A binder for this site on a Bacillales transcriptional regulator has to cover a surface made largely of beta strands, where nonpolar side chains lie among charged residues and exposed backbone groups. The chemical problem is to bury the first without depriving the others of hydrogen-bonding partners.

Target sequence: MKAQIQKAFSYQQLIDMMYIAKDGSISKRRVKILSMTGDSFQAYCFLRHKKRTFKMDNVLSVMPVIHRERQII

Starting binder, a 90-residue minibinder: QEEIMNEEEVEEVIRALRRLIRRFRREGNRKAVRAFDSAIEVVREERNLSVARRAIKAFKRIFGGSGGEVRKLFDELERLVDRFERKMSQ

The two are predicted to dock like this:
Amino acid sequence: MKAQIQKAFSYQQLIDMMYIAKDGSISKRRVKILSMTGDSFQAYCFLRHKKRTFKMDNVLSVMPVIHRERQII
Amino acid sequence: QEEIMNEEEVEEVIRALRRLIRRFRREGNRKAVRAFDSAIEVVREERNLSVARRAIKAFKRIFGGSGGEVRKLFDELERLVDRFERKMSQ
């Protein structure tokens, strides 16, 4: 997981991630990683339009956002 | 390859998650019950073993507490997922 997040940060890749919050709730979020520090990372959440800190151990999955029709056209 | 569980494996994980739900329901821990209900939906939809394993590990940190029946149920769930992972890896 950390390697996937680090790769997304290095390439400035937009990702969709499934994340488990402190209270155990599971959600899907679109984010761009801004920084990484130890076991955490800061990312901009596109749905909430703000930065948040996430724990790597609470990330359930990461999928790169690849289908960019404008970019292909 | 992707670690996709077959229908039998998904049902086994869901059964183990339901044992945890029943235990937490008896304790009155509604947050845990809702979280594990969400986990069941994720397991059904994704059928992804890696996602399930990470969710179980996170839930154990959040809801695992000290020893007892809860710890035993988490350990059984982890052993189940580890068995499926080994089978897939051959």

All structures and binding effects here are computed predictions, and experiments could show otherwise.

The starting design meets the target with helices 2 and 3. Helix 2 lies over target M18, G24 and I26, while helix 3 spans target L60, I20 and the polar pair D57 and N58. Residues belong to the binder unless marked as the target's. Each variant is made from, and compared with, the reference: the best design so far, initially the starting one.

The first variant is R54->L + A58->V, both in helix 3. R54 rests against target M1 and L60 and hydrogen-bonds to the latter's backbone, while A58 touches target I20. For this binder, the pair is predicted to hinder binding. L54 keeps only the packing on target L60, V58 meets target I20 and N58, and R61 loses its bond to the target D57 backbone. The missing hydrogen bonds may explain the cost, but neither mutation can be singled out.

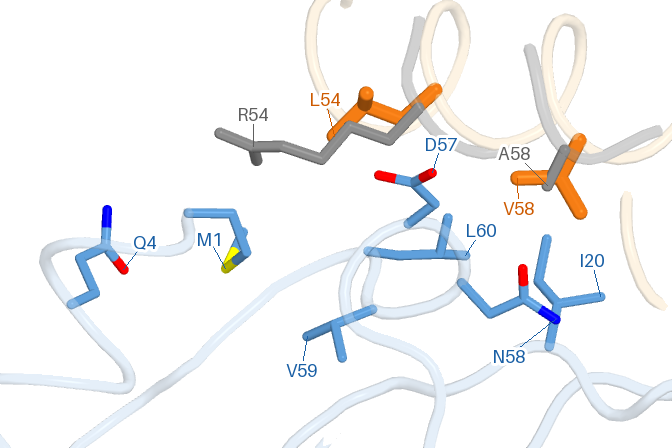
R54->L + A58->V, with old side chains in gray, new ones in orange, and target residues including M1, I20, N58 and L60 in blue. Only one of the repeated predictions is pictured each time, with dashes for its possible hydrogen bonds; the text follows the consensus of the predictions, so the two can differ.

I62->R changes a helix 3 residue that lies against target I20. The predicted change in binding is a decrease. R62 still touches target I20, reaches target K22, and hydrogen-bonds to target N58 and the backbone of target I20, A21 and K22. These bonds may not repay the cost of stripping water from a charged group.

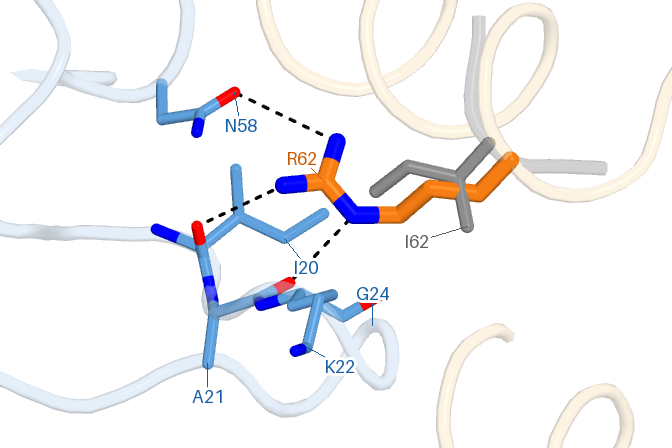
I62->R beside target I20, A21, K22 and N58.

A58->S adds a hydroxyl to the small side chain facing target I20. With this mutation, modelled binding goes down. S58 retains that contact and bonds to the target D57 backbone, so the likely drawback is a polar group in a spot partly lined by hydrocarbon.

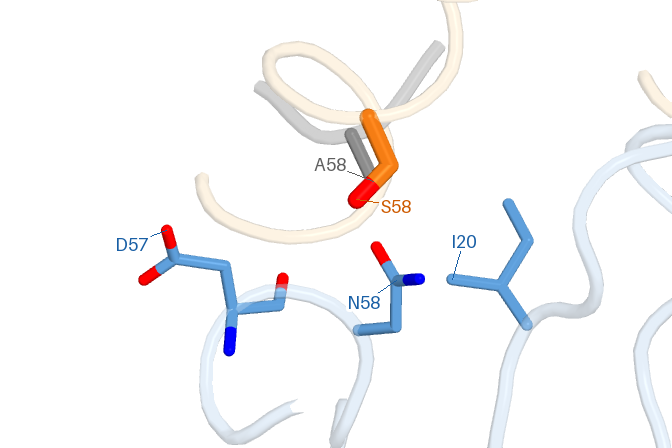
A58->S with target I20, D57 and N58.

F59->Y + F63->M alters two helix 3 aromatics: F59 covers target I20, G24 and I26, and F63 sits on target G24. Together the mutations are expected to hinder binding. Y59 keeps its neighbours and adds a bond to the target G24 backbone, but M63 only grazes target D23 and G24, and E46 leaves target M18. Looser packing could outweigh the new bond.

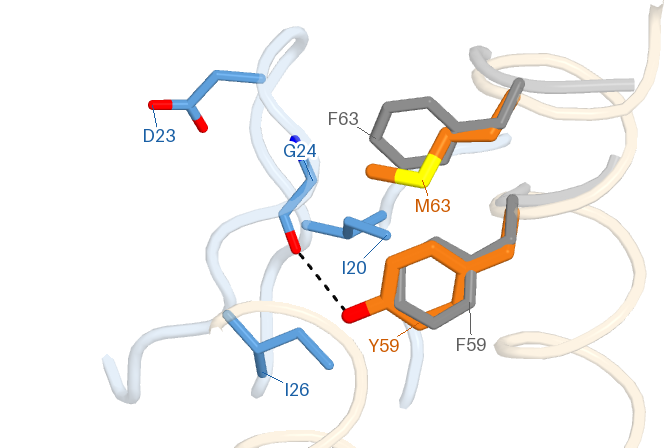
F59->Y + F63->M near target I20, D23, G24 and I26.

E46->F + A58->F puts a ring on each contact helix. E46, in helix 2, touches target M18 and forms a salt bridge with target K28; A58 faces target I20. The computed change in binding is a large decrease. F46 keeps target M18 but cannot form the bridge. F58 contacts target I20 and N58, while R54, A55 and R61 lose interactions with target M1, L60 and D57, respectively. The ring at 58 may wedge helix 3 away, though that effect cannot be separated from the lost charge pair.

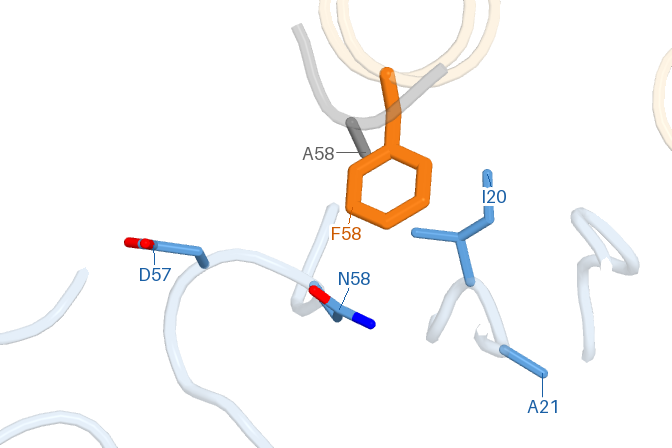
A58->F with target I20, A21, D57 and N58.

F63->L removes the ring lying on target G24. When this mutation is made alone, predicted binding falls sharply. L63 has no persistent contact with the target. Glycine leaves its backbone open to a broad, flat side chain, and leucine probably lacks the reach and shape to cover it.

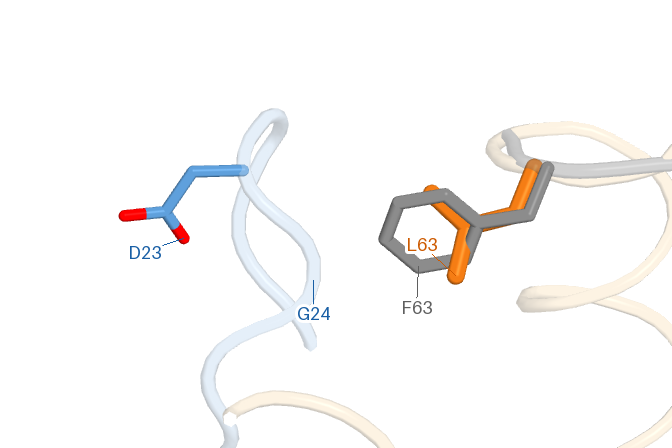
F63->L near target D23 and G24.

E2->N + K87->E changes a loop residue near the N terminus and a residue in helix 4, neither in steady contact with the target. The pair is predicted to be roughly binding-neutral. The new side chains also stay clear of the interface, which likely explains the result, and they are not carried forward.

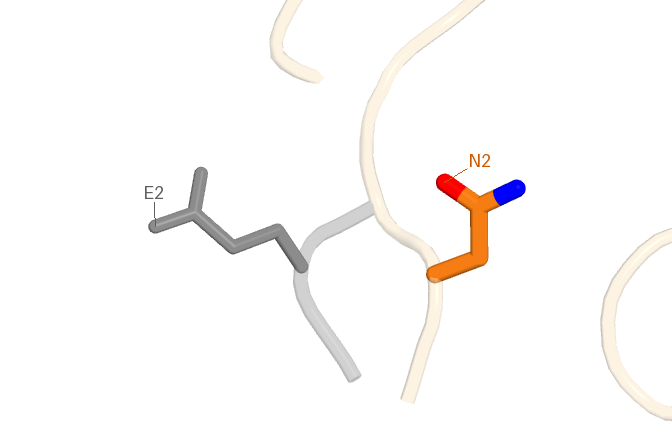
E2->N, with the old binder laid onto the new pose and no target residue near enough to draw.

K31->R replaces a helix 2 lysine that just brushes target D23. The modelled change in binding is essentially none. R31 settles more fully against that aspartate, but exchanging one positive charge for another at the rim may offer little. The reference keeps K31.

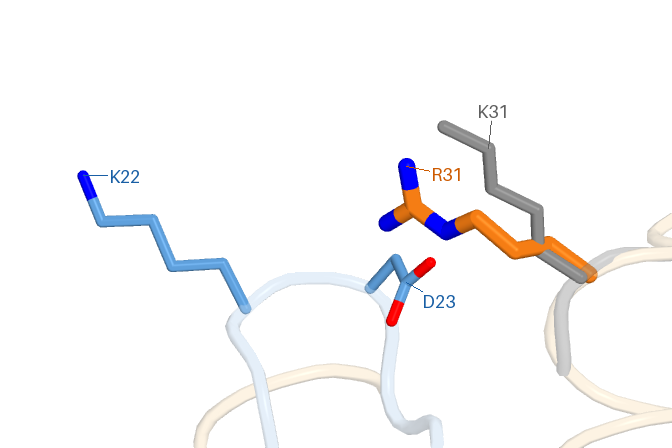
K31->R beside target K22 and D23.

R54->L + I62->Y replaces both the arginine contacting target M1 and L60 and the isoleucine on target I20. With these mutations, expected binding drops steeply. No reliable bound arrangement emerges, so there are no new contacts to interpret. Leucine cannot make the arginine's hydrogen bond, but the tyrosine's share of the loss is unknown.

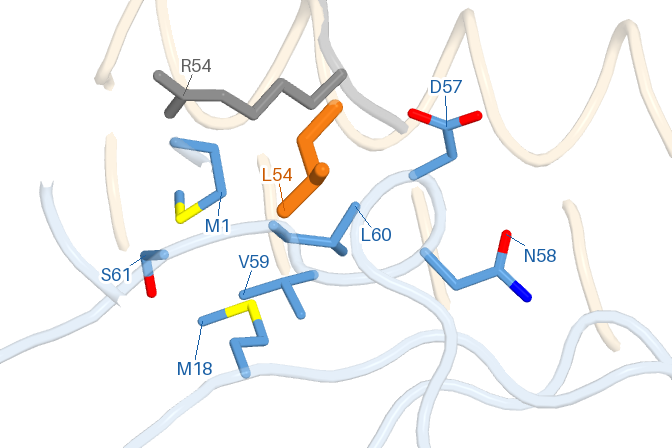
R54->L, with the variant laid onto the reference pose near target M1, V59, L60 and S61.

A58->S + R61->D pairs the serine facing target I20 with a charge reversal in helix 3. R61 lies along target D57 and hydrogen-bonds to its backbone and to target N58. The combination is predicted to hinder binding greatly. S58 still touches target I20, whereas D61 holds no lasting contact. Since the serine alone costs less, the aspartate probably adds to the damage: it is short, cannot donate those bonds, and may be repelled by target D57.

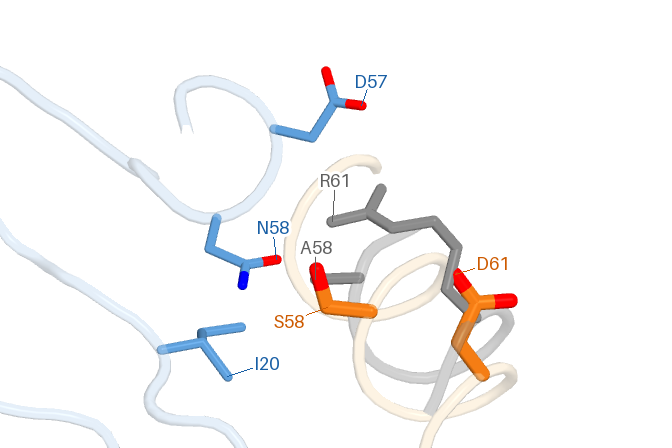
A58->S + R61->D with target I20, D57 and N58.

V51->H changes the helix 3 valine resting on target L60. The computed effect on binding is a large decrease. H51 contacts target S61 instead, and both V42 and E46 lose target M18. A larger, more polar ring seems to fit poorly here, disturbing helix 2 as well.

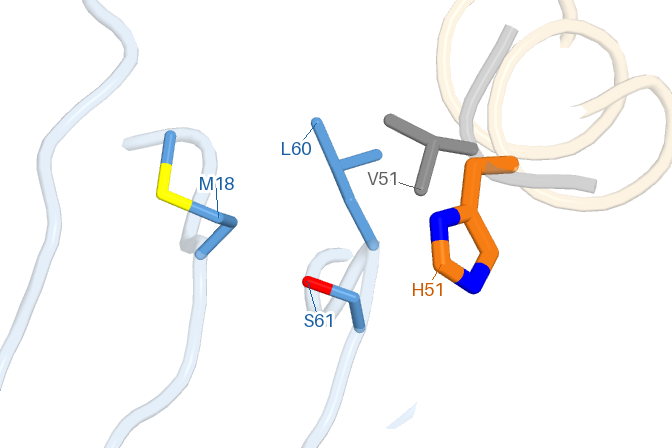
V51->H near target M18, L60 and S61.

I62->M offers target I20 a flexible nonpolar chain in place of a branched one. With this swap, predicted binding stays about level. M62 maintains the contact, although F59 loses target I26 and F63 loses target G24. Preserved nonpolar character may be why methionine fares better than arginine; the contacts do not explain why the neighbouring losses cost so little. The reference retains I62.

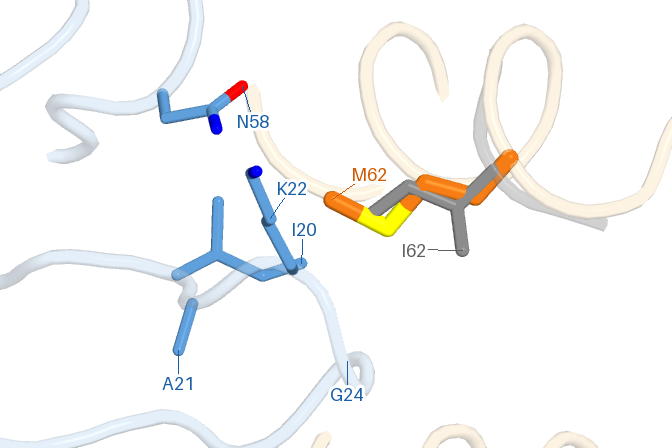
I62->M with target I20, K22, G24 and N58.

R54->Q + A55->I changes adjacent helix 3 residues that both touch target L60, with R54 also bonding to its backbone and reaching target M1. For this binder, the pair strongly hinders modelled binding. Q54 hardly reaches target L60, while I55 contacts target I26 and L60. Every variant lacking R54 fares worse, which suggests that its reach and hydrogen bond matter, but each also carries a second mutation.

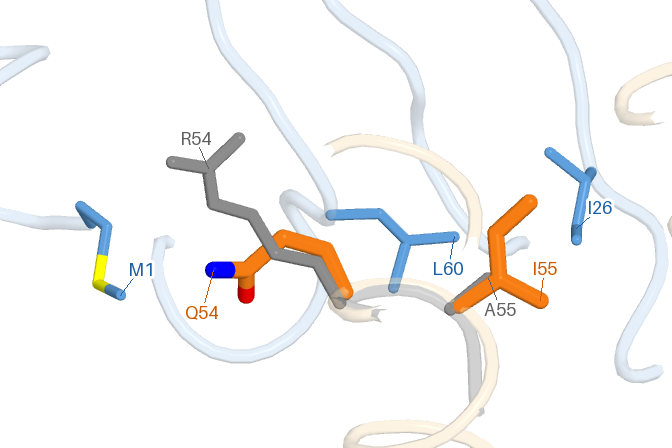
R54->Q + A55->I near target M1, I26 and L60, with the old binder laid onto the new pose.

V51->W greatly enlarges the side chain on target L60. The expected change in binding is a decrease. W51 spans target I26 and L60, and K31 gains target D23, but V42, E46 and F59 lose target I26, M18 and G24, respectively. As with histidine, bulk appears to disrupt neighbouring packing, and keeping target L60 may explain the milder penalty.

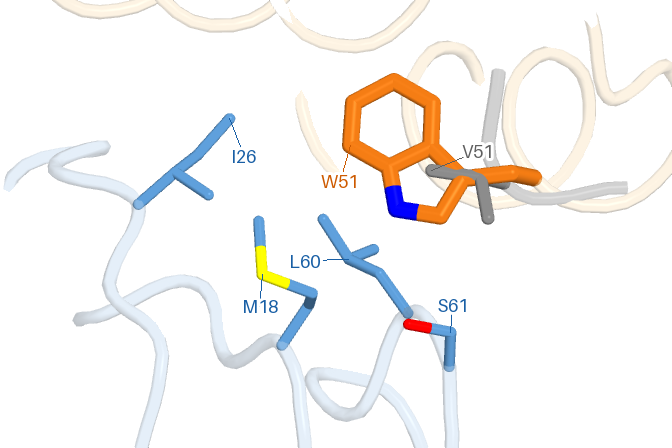
V51->W among target M18, I26, L60 and S61.

S38->Q + A39->L lengthens two helix 2 residues that only skim target I26. With both in place, predicted binding goes up, and this variant becomes the reference. Q38 lies against target I26 and hydrogen-bonds to its backbone. L39 still makes only a glancing contact, and F59 loses target G24. Glutamine reaching the strand backbone is the most visible explanation, although neither mutation is tested alone.

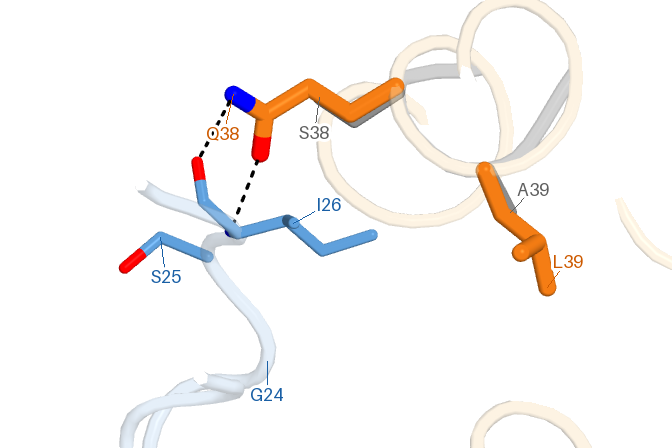
S38->Q + A39->L beside target G24, S25 and I26.

A58->V is made on this new reference, where A58 is only marginally in touch with target I20, D57 and N58. The computed change in binding is an increase, and V58 is carried forward. It packs against target I20 and N58, probably filling a small gap without serine's polarity or phenylalanine's bulk. The gain comes even though R61 loses its bond to the target D57 backbone and sits near the like charge of target K55. The earlier loss with R54->L + A58->V may therefore stem from the leucine, though the backgrounds differ.

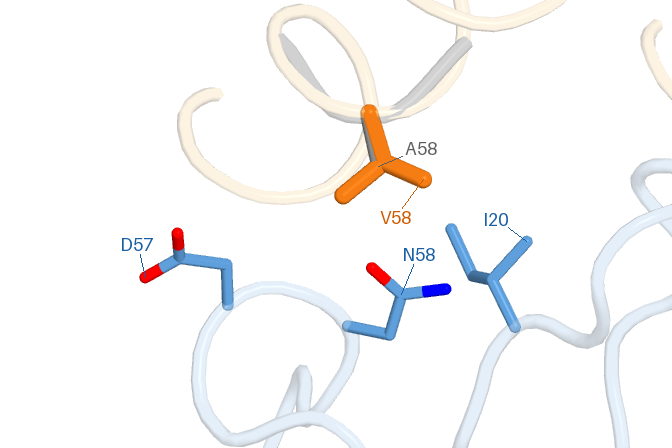
A58->V with target I20, D57 and N58.

A35->N + F59->Y adds polar groups around target G24, which both residues touch, A35 from helix 2. F59 also covers target I20 and I26. The pair is predicted to be about binding-neutral and is not kept. N35 and Y59 bond to the backbone of target D23 and G24, respectively, but Y59 gives up target I26 and F63 gives up target G24. The new bonds and the lost packing may cancel.

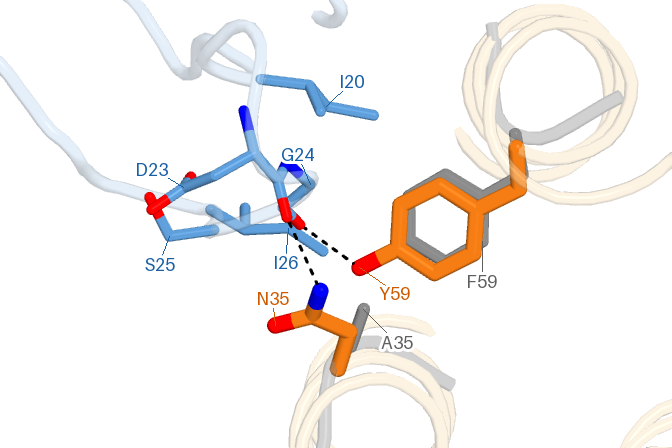
A35->N + F59->Y near target I20, D23, G24 and I26.

The best design overall carries S38->Q + A39->L + A58->V. It is predicted to bind better than the start, and its interface is modelled with confidence.

Final sequence: QEEIMNEEEVEEVIRALRRLIRRFRREGNRKAVRAFDQLIEVVREERNLSVARRAIKVFKRIFGGSGGEVRKLFDELERLVDRFERKMSQ

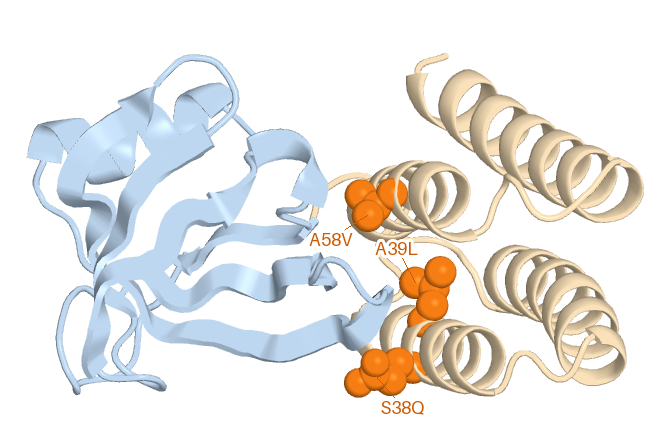
The final complex, with the target in pale blue, the binder in pale orange, and the side chains from S38->Q + A39->L + A58->V as orange spheres.

For this target, the predictions favor closely fitted nonpolar side chains over target M18, I20, I26 and L60. Helix 2 supplies L39 and V42, assisted by the chain of E46. Helix 3 supplies compact V51, A55 and V58, plus the ring of F59. Target G24 is covered by A35, F59 and F63, with phenylalanine clearly preferred to leucine at 63. Position 62 accepts isoleucine or methionine, although it is not a steady contact in the final complex.

Around this core, the predictions favor long polar side chains that reach the backbone: Q38, introduced together with L39, to target I26, and R54 to target L60. Arginine also appears preferable to aspartate at 61, even though its original bonds are absent from the final model. The changes to avoid are rings at 51 and probably 58, serine at 58, arginine at 62, and probably shortening R54. An added hydrogen bond does not by itself improve predicted binding, and seems most useful where the surrounding packing largely holds.